Nanobody substitutions against a bacterial DUF2288 domain-containing protein

The target is a bacterial DUF2288 domain-containing protein, with this sequence: MQDIKDKLAEDIADIEWKDLIPHSQRDAIIVVTPHLDLLDVGVAIASDNTQSVQHWISESLIYKPSAQQLSNWNAQPDTKFSTLIVQPFVLVAQSD

The starting nanobody, numbered sequentially like the target, is: QVQLVESGGGVVQPGRSLRLSCAASGFTIRHFDVGWYRQAPGKQRELVASIDSSGTTTNYADSVKGRFTISRDNSKNTMYLQMNSLKPEDTAVYYCATENIFGRYSLEYWGQGTQVTVSS

Modelled complex:
């Protein structure tokens, strides 16, 4: 648990939307709300904690980007995200 | 507790209209794709109409195009199916369903169904 969390924490990076577009085109982007820790979501996915991941999906705490969000970000490609890749997903939290 | 409850079904004459509603509780439909399915006796369940989470992409079975309209109201946590120009072949149990596809973590919720009968 701690070793996986430490390793994933090193992979968190601030990335602008323009560099995330290829992941969006393959439908890999998962938006993580500010109420959740990006790293906790990454650890749950990497550990295949299906119960936690499905709970967050059902409460809309993680979700696929909406068409409105995609439109806004495409118009503002410098928008910054805290990003964590846990294949096949790319987790993002808007840094603002 | 997660629940989808359909309403608005009934017995109507051919050519008439019905509006089905599906109210969700225990979760929000905002980020879910939603759809209406139907199953006639002795037949497989088929997709009737779907609308994605953004409300911009809709799909309809060929047999209902131009007659049925799916819509959603995220503020009311409800989806709808407006059924116009009903035909006897539209007779079926209609189910609402919601889906959030997340690879191996996908969630799918179904209602219990509402009967629509079109007969003279």
């Amino acid at each position: 648990m701690q070793d996986i969390k430490d390793k994933l924490a090193e992979d968190i990076a601030d990335i602008e939307w323009k560099d995330l577009i290829p992941h969006s085109q393959r439908d890999a982007i998962i938006v993580v709300t500010p109420h959740l820790d990006l790293l906790d979501v990454g650890v749950a996915i990497a550990s295949d904690n299906t119960q936690s991941v499905q709970h967050w999906i059902s409460e809309s705490l993680i979700y696929k980007p909406s068409a409105q969000q995609l439109s806004n970000w495409n118009a503002q490609p410098d928008t910054k995200f805290s990003t964590l890749i846990v294949q096949p997903f790319v987790l993002v939290a808007q840094s603002d | 507790q997660v629940q989808l409850v359909e309403s608005g079904g009934g017995v109507v004459q051919p050519g008439r209209s019905l509006r089905l509603s599906c109210a969700a509780s225990g979760f929000t439909i905002r980020h879910f794709d939603v759809g209406w399915y139907r199953q006639a006796p002795g037949k497989q369940r088929e997709l009737v109409a779907s609308i994605d989470s953004s409300g911009t992409t809709t799909n309809y079975a060929d047999s209902v195009k131009g007659r049925f309209t799916i819509s959603r109201d995220n503020s009311k946590n409800t989806m709808y199916l407006q059924m116009n120009s009903l035909k006897p072949e539209d007779t079926a149990v209609y189910y609402c369903a919601t889906e959030n596809i997340f690879g191996r973590y996908s969630l799918e919720y179904w209602g219990q169904g509402t009967q629509v009968t079109v007969s003279s």

All structures and outcomes here are computed predictions, plausible but untested by experiment.

1. The first candidate is S54N/Y105W/L107F. In the starting binder, S54 in CDR2 rests against target A67. In CDR3, Y105 lies against target I45, T50, V53 and F89 and hydrogen-bonds to D48, while L107 meets target Q54, I57 and S58. Computed binding goes down sharply, and the starting design is kept. The binder cannot be placed reliably, so its new contacts are unknown. The larger rings may crowd the target's helical surface, but no single substitution can be blamed.

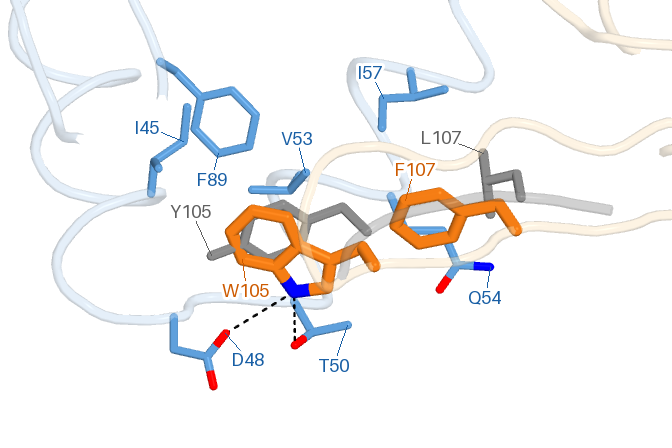
Y105W and L107F, with old side chains in gray and new ones in orange, beside target I45, D48, T50, V53, Q54, I57 and F89 in blue. In every panel, a dashed line is a polar contact in that particular model; the discussion ignores those that don't recur across predictions.

2. S54D changes only the CDR2 serine that touches target A67. The modelled interface improves, and this becomes the best design so far. The aspartate hydrogen-bonds to the backbone of A67, and binder Y105 gains packing and a backbone hydrogen bond with target Q54. A carboxylate is a good acceptor for a backbone amide, which probably contributes to the gain.

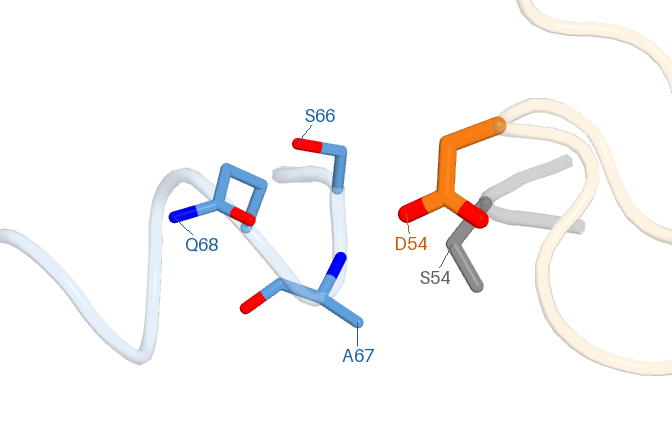
S54D beside target S66, A67 and Q68.

3. H31N/Y105F/L107G is made on the S54D design. H31 in CDR1 sits against target S60 and Y63. Binder Y105 bonds to target D48 and Q54 and touches T50, V53 and F89, while binder L107 covers target Q54, I57 and S58. The candidate is predicted to bind far worse and is dropped. No dependable structure of the complex emerges. Removing the tyrosine hydroxyl, the leucine side chain or the histidine ring could each be costly, but their effects cannot be separated.

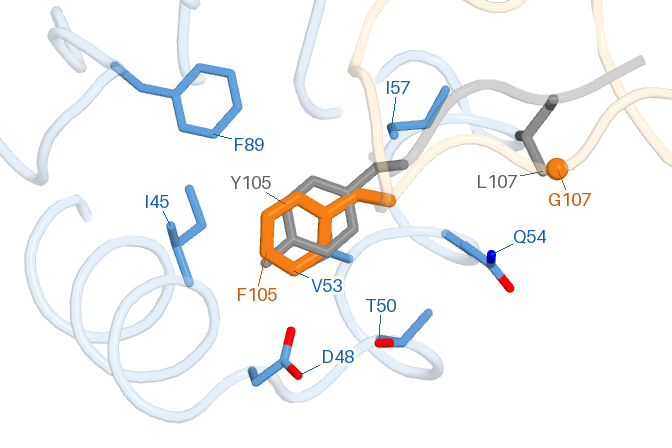
Y105F and L107G with target I45, D48, T50, V53, Q54, I57 and F89.

4. D54L puts leucine in place of the CDR2 aspartate bonded to the backbone of target A67. The modelled interaction gets weaker, so D54 stays. Leucine lies against target S66 and A67, but its side chain cannot form a hydrogen bond. This spot seems to favor a polar acceptor over added nonpolar contact.

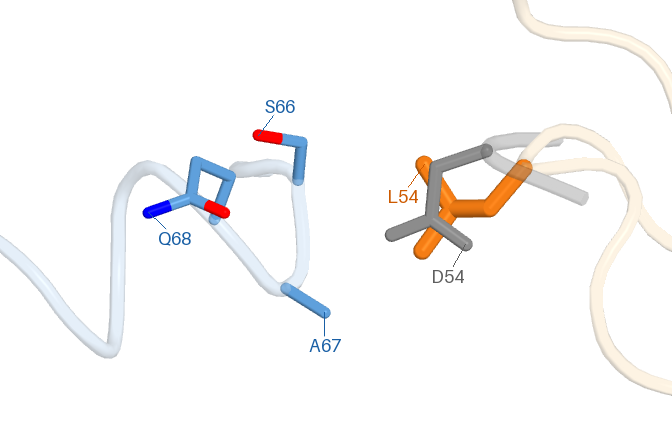
D54L next to target S66, A67 and Q68.

5. T28Q lengthens a CDR1 residue whose backbone hydrogen-bonds to the backbone of target S58. Computed binding goes down, and threonine is retained. Glutamine preserves that bond, but binder Y105 loses its packing and backbone hydrogen bond with target Q54. The substitution may shift how the binder sits, so that the cost appears in another loop.

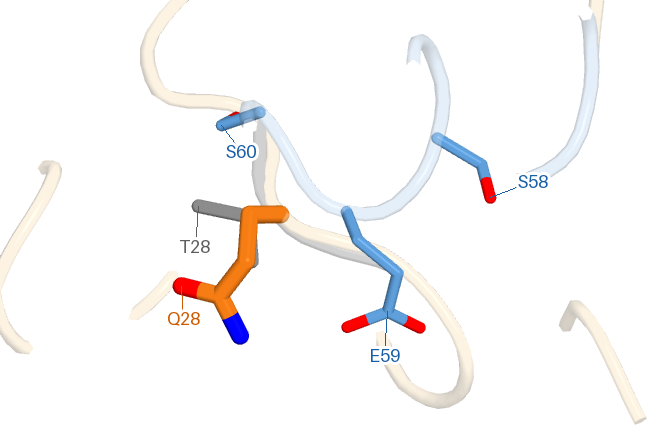
T28Q alongside target S58, E59 and S60.

6. E99R reverses the charge of a CDR3 residue that has no lasting contact with the target. This candidate is predicted to bind better, and E99R joins S54D in the best design so far. Arginine makes no lasting contact either, so the contacts do not explain the gain. The target has more acidic than basic residues, making longer-range electrostatics one possibility.

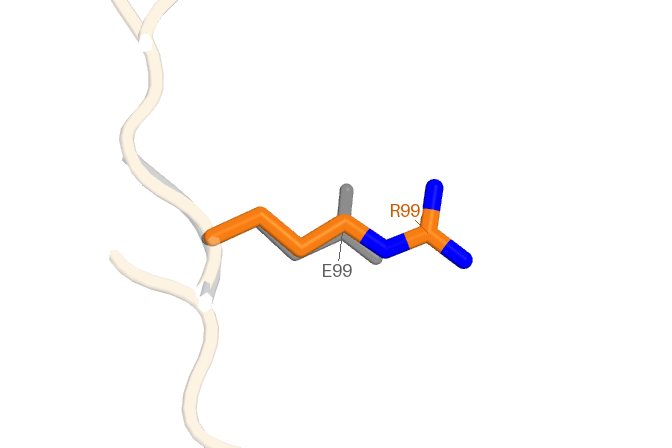
E99R, with no target residue near enough to be drawn.

7. R30F places an aromatic ring in CDR1, where the arginine only grazes target S60. The modelled interface deteriorates, and R30 is kept. Phenylalanine has the same marginal contact, while nearby binder T28 stops packing against S60. The rigid ring may disturb the loop without finding a partner of its own.

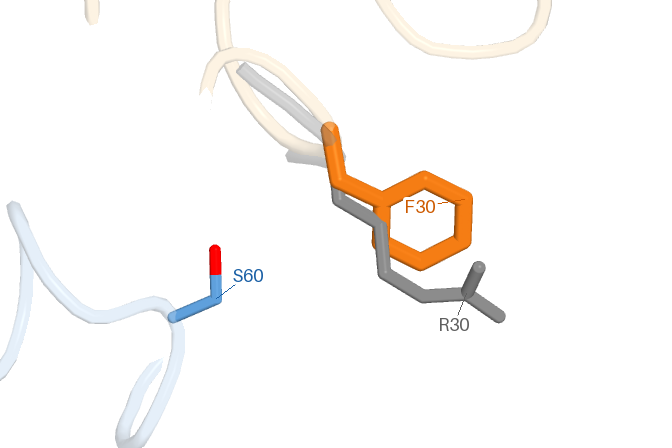
R30F near target S60.

8. I101S exchanges a CDR3 isoleucine, which brushes target K64 in the best design so far, for a small polar residue. Computed binding goes down steeply, and the substitution is discarded. With serine, the position makes a backbone hydrogen bond to K64, so the contacts leave the loss unexplained. An added hydrogen bond is no guarantee of a better design.

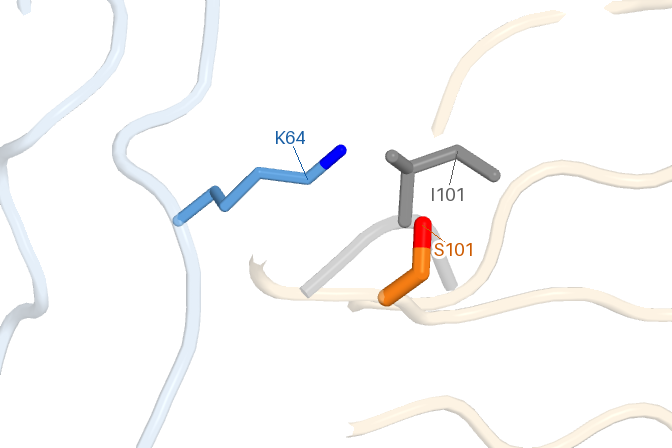
I101S beside target K64.

9. F27L/T56I/I101D alters all three loops. F27 in CDR1 rests on target S58, T56 in CDR2 has no persistent partner, and I101 in CDR3 lightly touches target K64. The modelled interaction gets stronger, and all three substitutions are carried forward with S54D and E99R. Binder L27 still meets S58, D101 still skims K64, and I56 now reaches target Q68. Binder T28 gains contact with target E59, and both T28 and binder H31 form backbone hydrogen bonds to target S60, although binder F102 loses contact with target F89. Closer seating of CDR1 and the added CDR2 contact may account for the gain, but the credit belongs to the set.

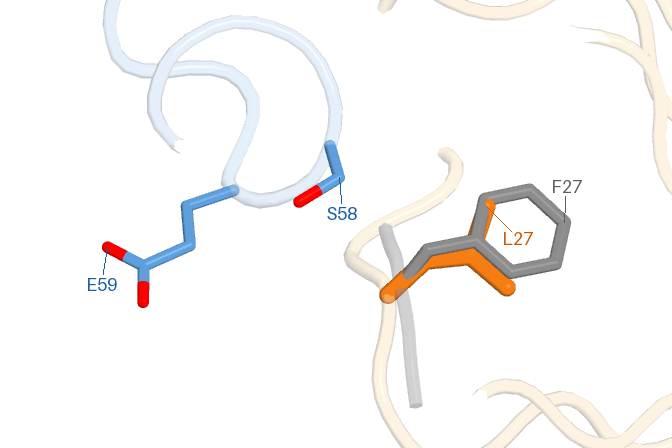
F27L with target S58 and E59.

10. In H31N/D101S/R104P, the CDR1 histidine being replaced contacts target S60 and Y63 and has a backbone hydrogen bond to S60. In CDR3, D101 grazes target K64 and R104 forms a salt bridge with target D48. The candidate is predicted to bind worse and is set aside. Binder N31 hydrogen-bonds to S60 and still meets Y63, S101 stays at the edge of K64, and P104 only brushes target Q54 and F89. The salt bridge is gone, as are the bond from binder Y105 to D48 and the contact of binder I56 with target Q68. Proline may distort CDR3, though serine at 101, already unfavorable in place of isoleucine, could also contribute.

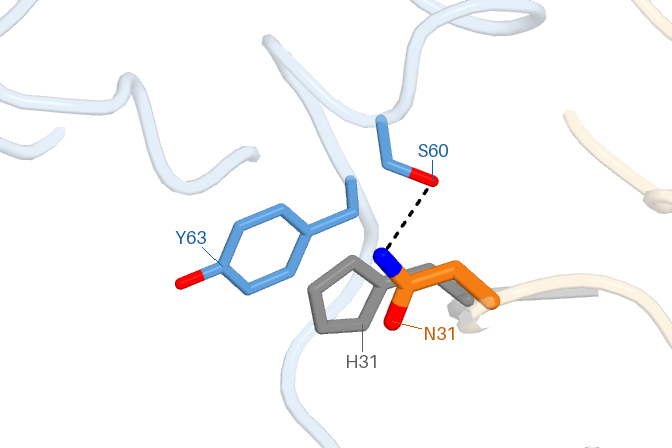
H31N next to target S60 and Y63.

11. Y109F removes the hydroxyl from a CDR3 tyrosine in faint contact with target S58. Computed binding is essentially unchanged, and the best design so far keeps Y109. Phenylalanine has no consistent target contact, which suggests that the hydroxyl and its touch on S58 contribute little.

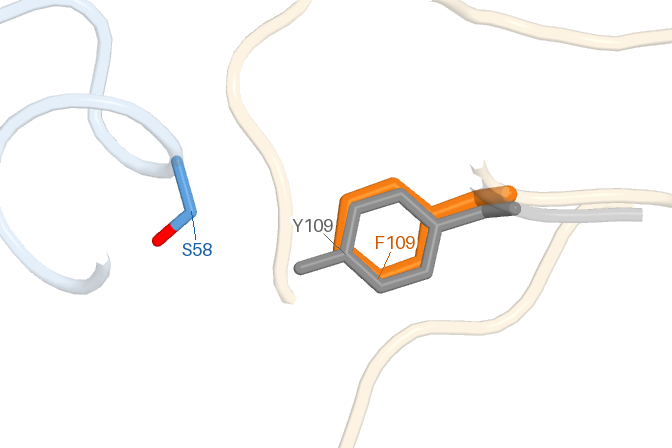
Y109F near target S58.

12. R104S replaces the CDR3 arginine that is salt-bridged to target D48. The modelled interaction holds about level, and R104 remains. Serine gives up the bridge and only skims target Q54, while binder F102 regains its packing against target F89. Either that packing compensates, or the bridge is worth little, as is common for charge pairs exposed to water. Losing the bridge is therefore unlikely to explain candidate 10 by itself.

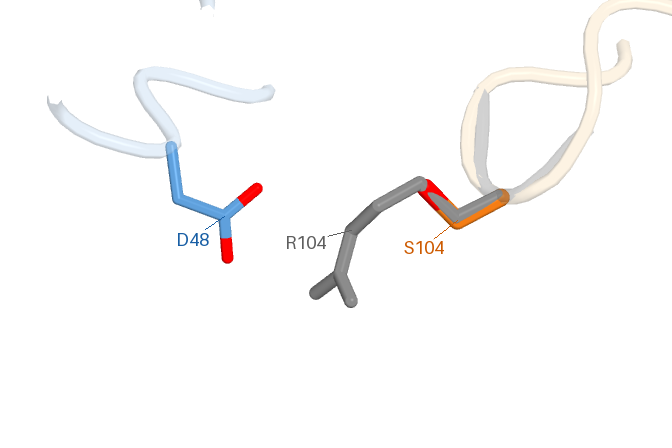
R104S beside target D48.

13. Y109H puts a smaller, more polar ring where the CDR3 tyrosine just reaches target S58. The candidate is predicted to bind about equally well and is not adopted. Histidine, like phenylalanine, finds no regular partner on the target, so this position appears to be peripheral.

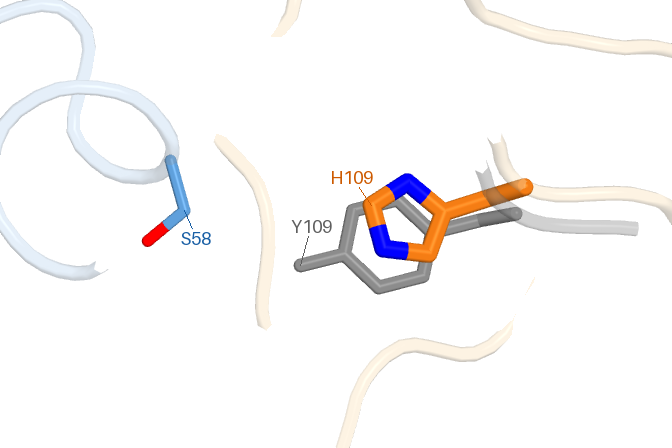
Y109H with target S58.

14. T28N changes the CDR1 threonine that now lies against target E59 and S60 and makes backbone hydrogen bonds with S58 and S60. Computed binding hardly moves, and T28 stays. Asparagine keeps all of these contacts. Since the longer glutamine fared worse, albeit in an earlier design, a short side chain may be what lets this backbone sit well.

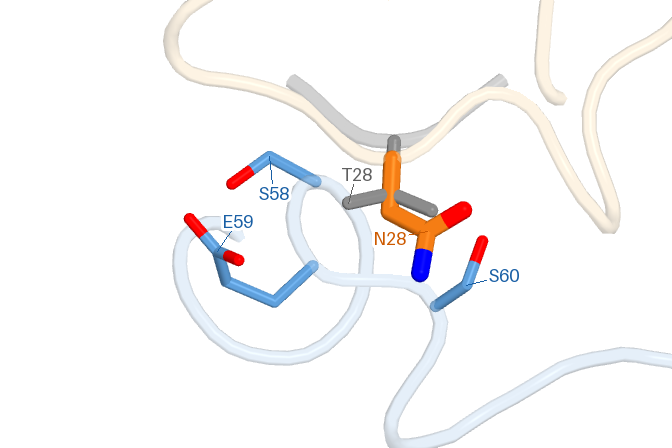
T28N alongside target S58, E59 and S60.

15. F32Y adds a hydroxyl to the CDR1 ring that presses against target I57 and S58. The modelled interface deteriorates greatly, so F32 is retained. Tyrosine still touches S58 and hydrogen-bonds to the backbone of I57. Binder D54 also gains contact with target Q68, and binder D101 a backbone hydrogen bond to target K64. These additions do not account for the loss. Perhaps the hydroxyl fits too tightly, or costs more to strip of water than its bond repays.

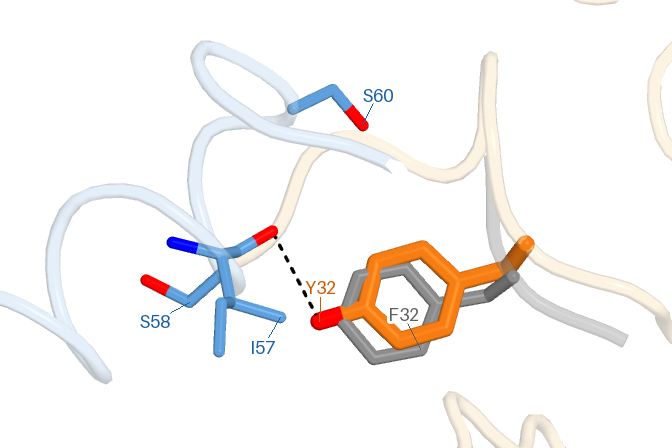
F32Y next to target I57, S58 and S60.

16. R30I puts a branched nonpolar residue in place of the CDR1 arginine at the fringe of target S60. The modelled interaction stays about the same, and arginine is kept. Isoleucine likewise only grazes S60, and binder I56 loses contact with target Q68. The positive charge seems dispensable, so the earlier loss with phenylalanine may reflect that ring's size or shape.

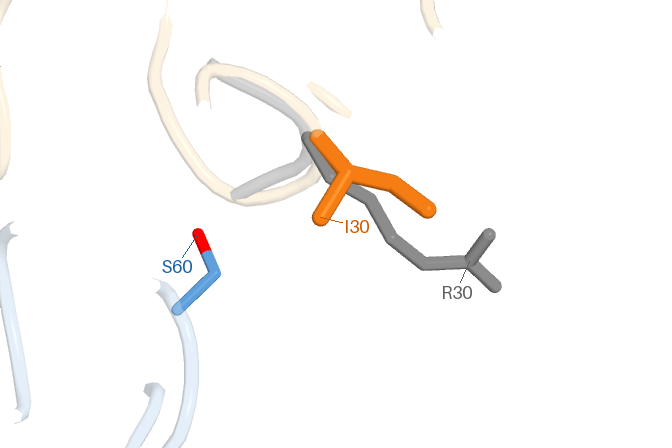
R30I near target S60.

The best design overall is candidate 9, which carries F27L/S54D/T56I/E99R/I101D and is predicted to bind far better than the starting nanobody. Its sequence is: QVQLVESGGGVVQPGRSLRLSCAASGLTIRHFDVGWYRQAPGKQRELVASIDSDGITTNYADSVKGRFTISRDNSKNTMYLQMNSLKPEDTAVYYCATRNDFGRYSLEYWGQGTQVTVSS

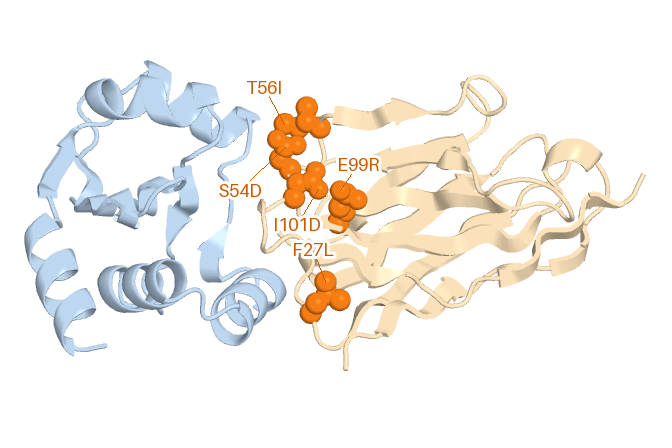
The whole final complex, with the target in pale blue, the binder in pale orange and the side chains that differ from the start as orange spheres.

The predictions favor a binder that covers the target's helical surface from T50 to S58, and the neighboring strands, with aromatic and aliphatic side chains from CDR3. Binder F102 lies against target I30, I57, I62, Y63 and K64. Binder Y105 meets target T50, V53, Q54 and F89 and bonds to D48, while binder N100 and L107 also converge on target I57. None of these was changed alone, so their importance is inferred mainly from their contacts.

In CDR1, the predictions favor backbone hydrogen bonds to target S58 and S60, with a short polar residue at binder position 28, H31 against target Y63, and phenylalanine at 32. In CDR2, aspartate at 54 does better than serine or leucine, although its bond to target A67 is not evident in the final complex. Arginine is preferred to glutamate at binder position 99, and L27, I56 and D101 are supported only as a group. Binder positions 30, 104 and 109 tolerate some variation.

The substitutions predicted to be most harmful alone are F32Y and I101S, followed by D54L, T28Q and R30F. The predictions also argue against the combinations that change Y105 and L107 together, and the one that places proline at 104.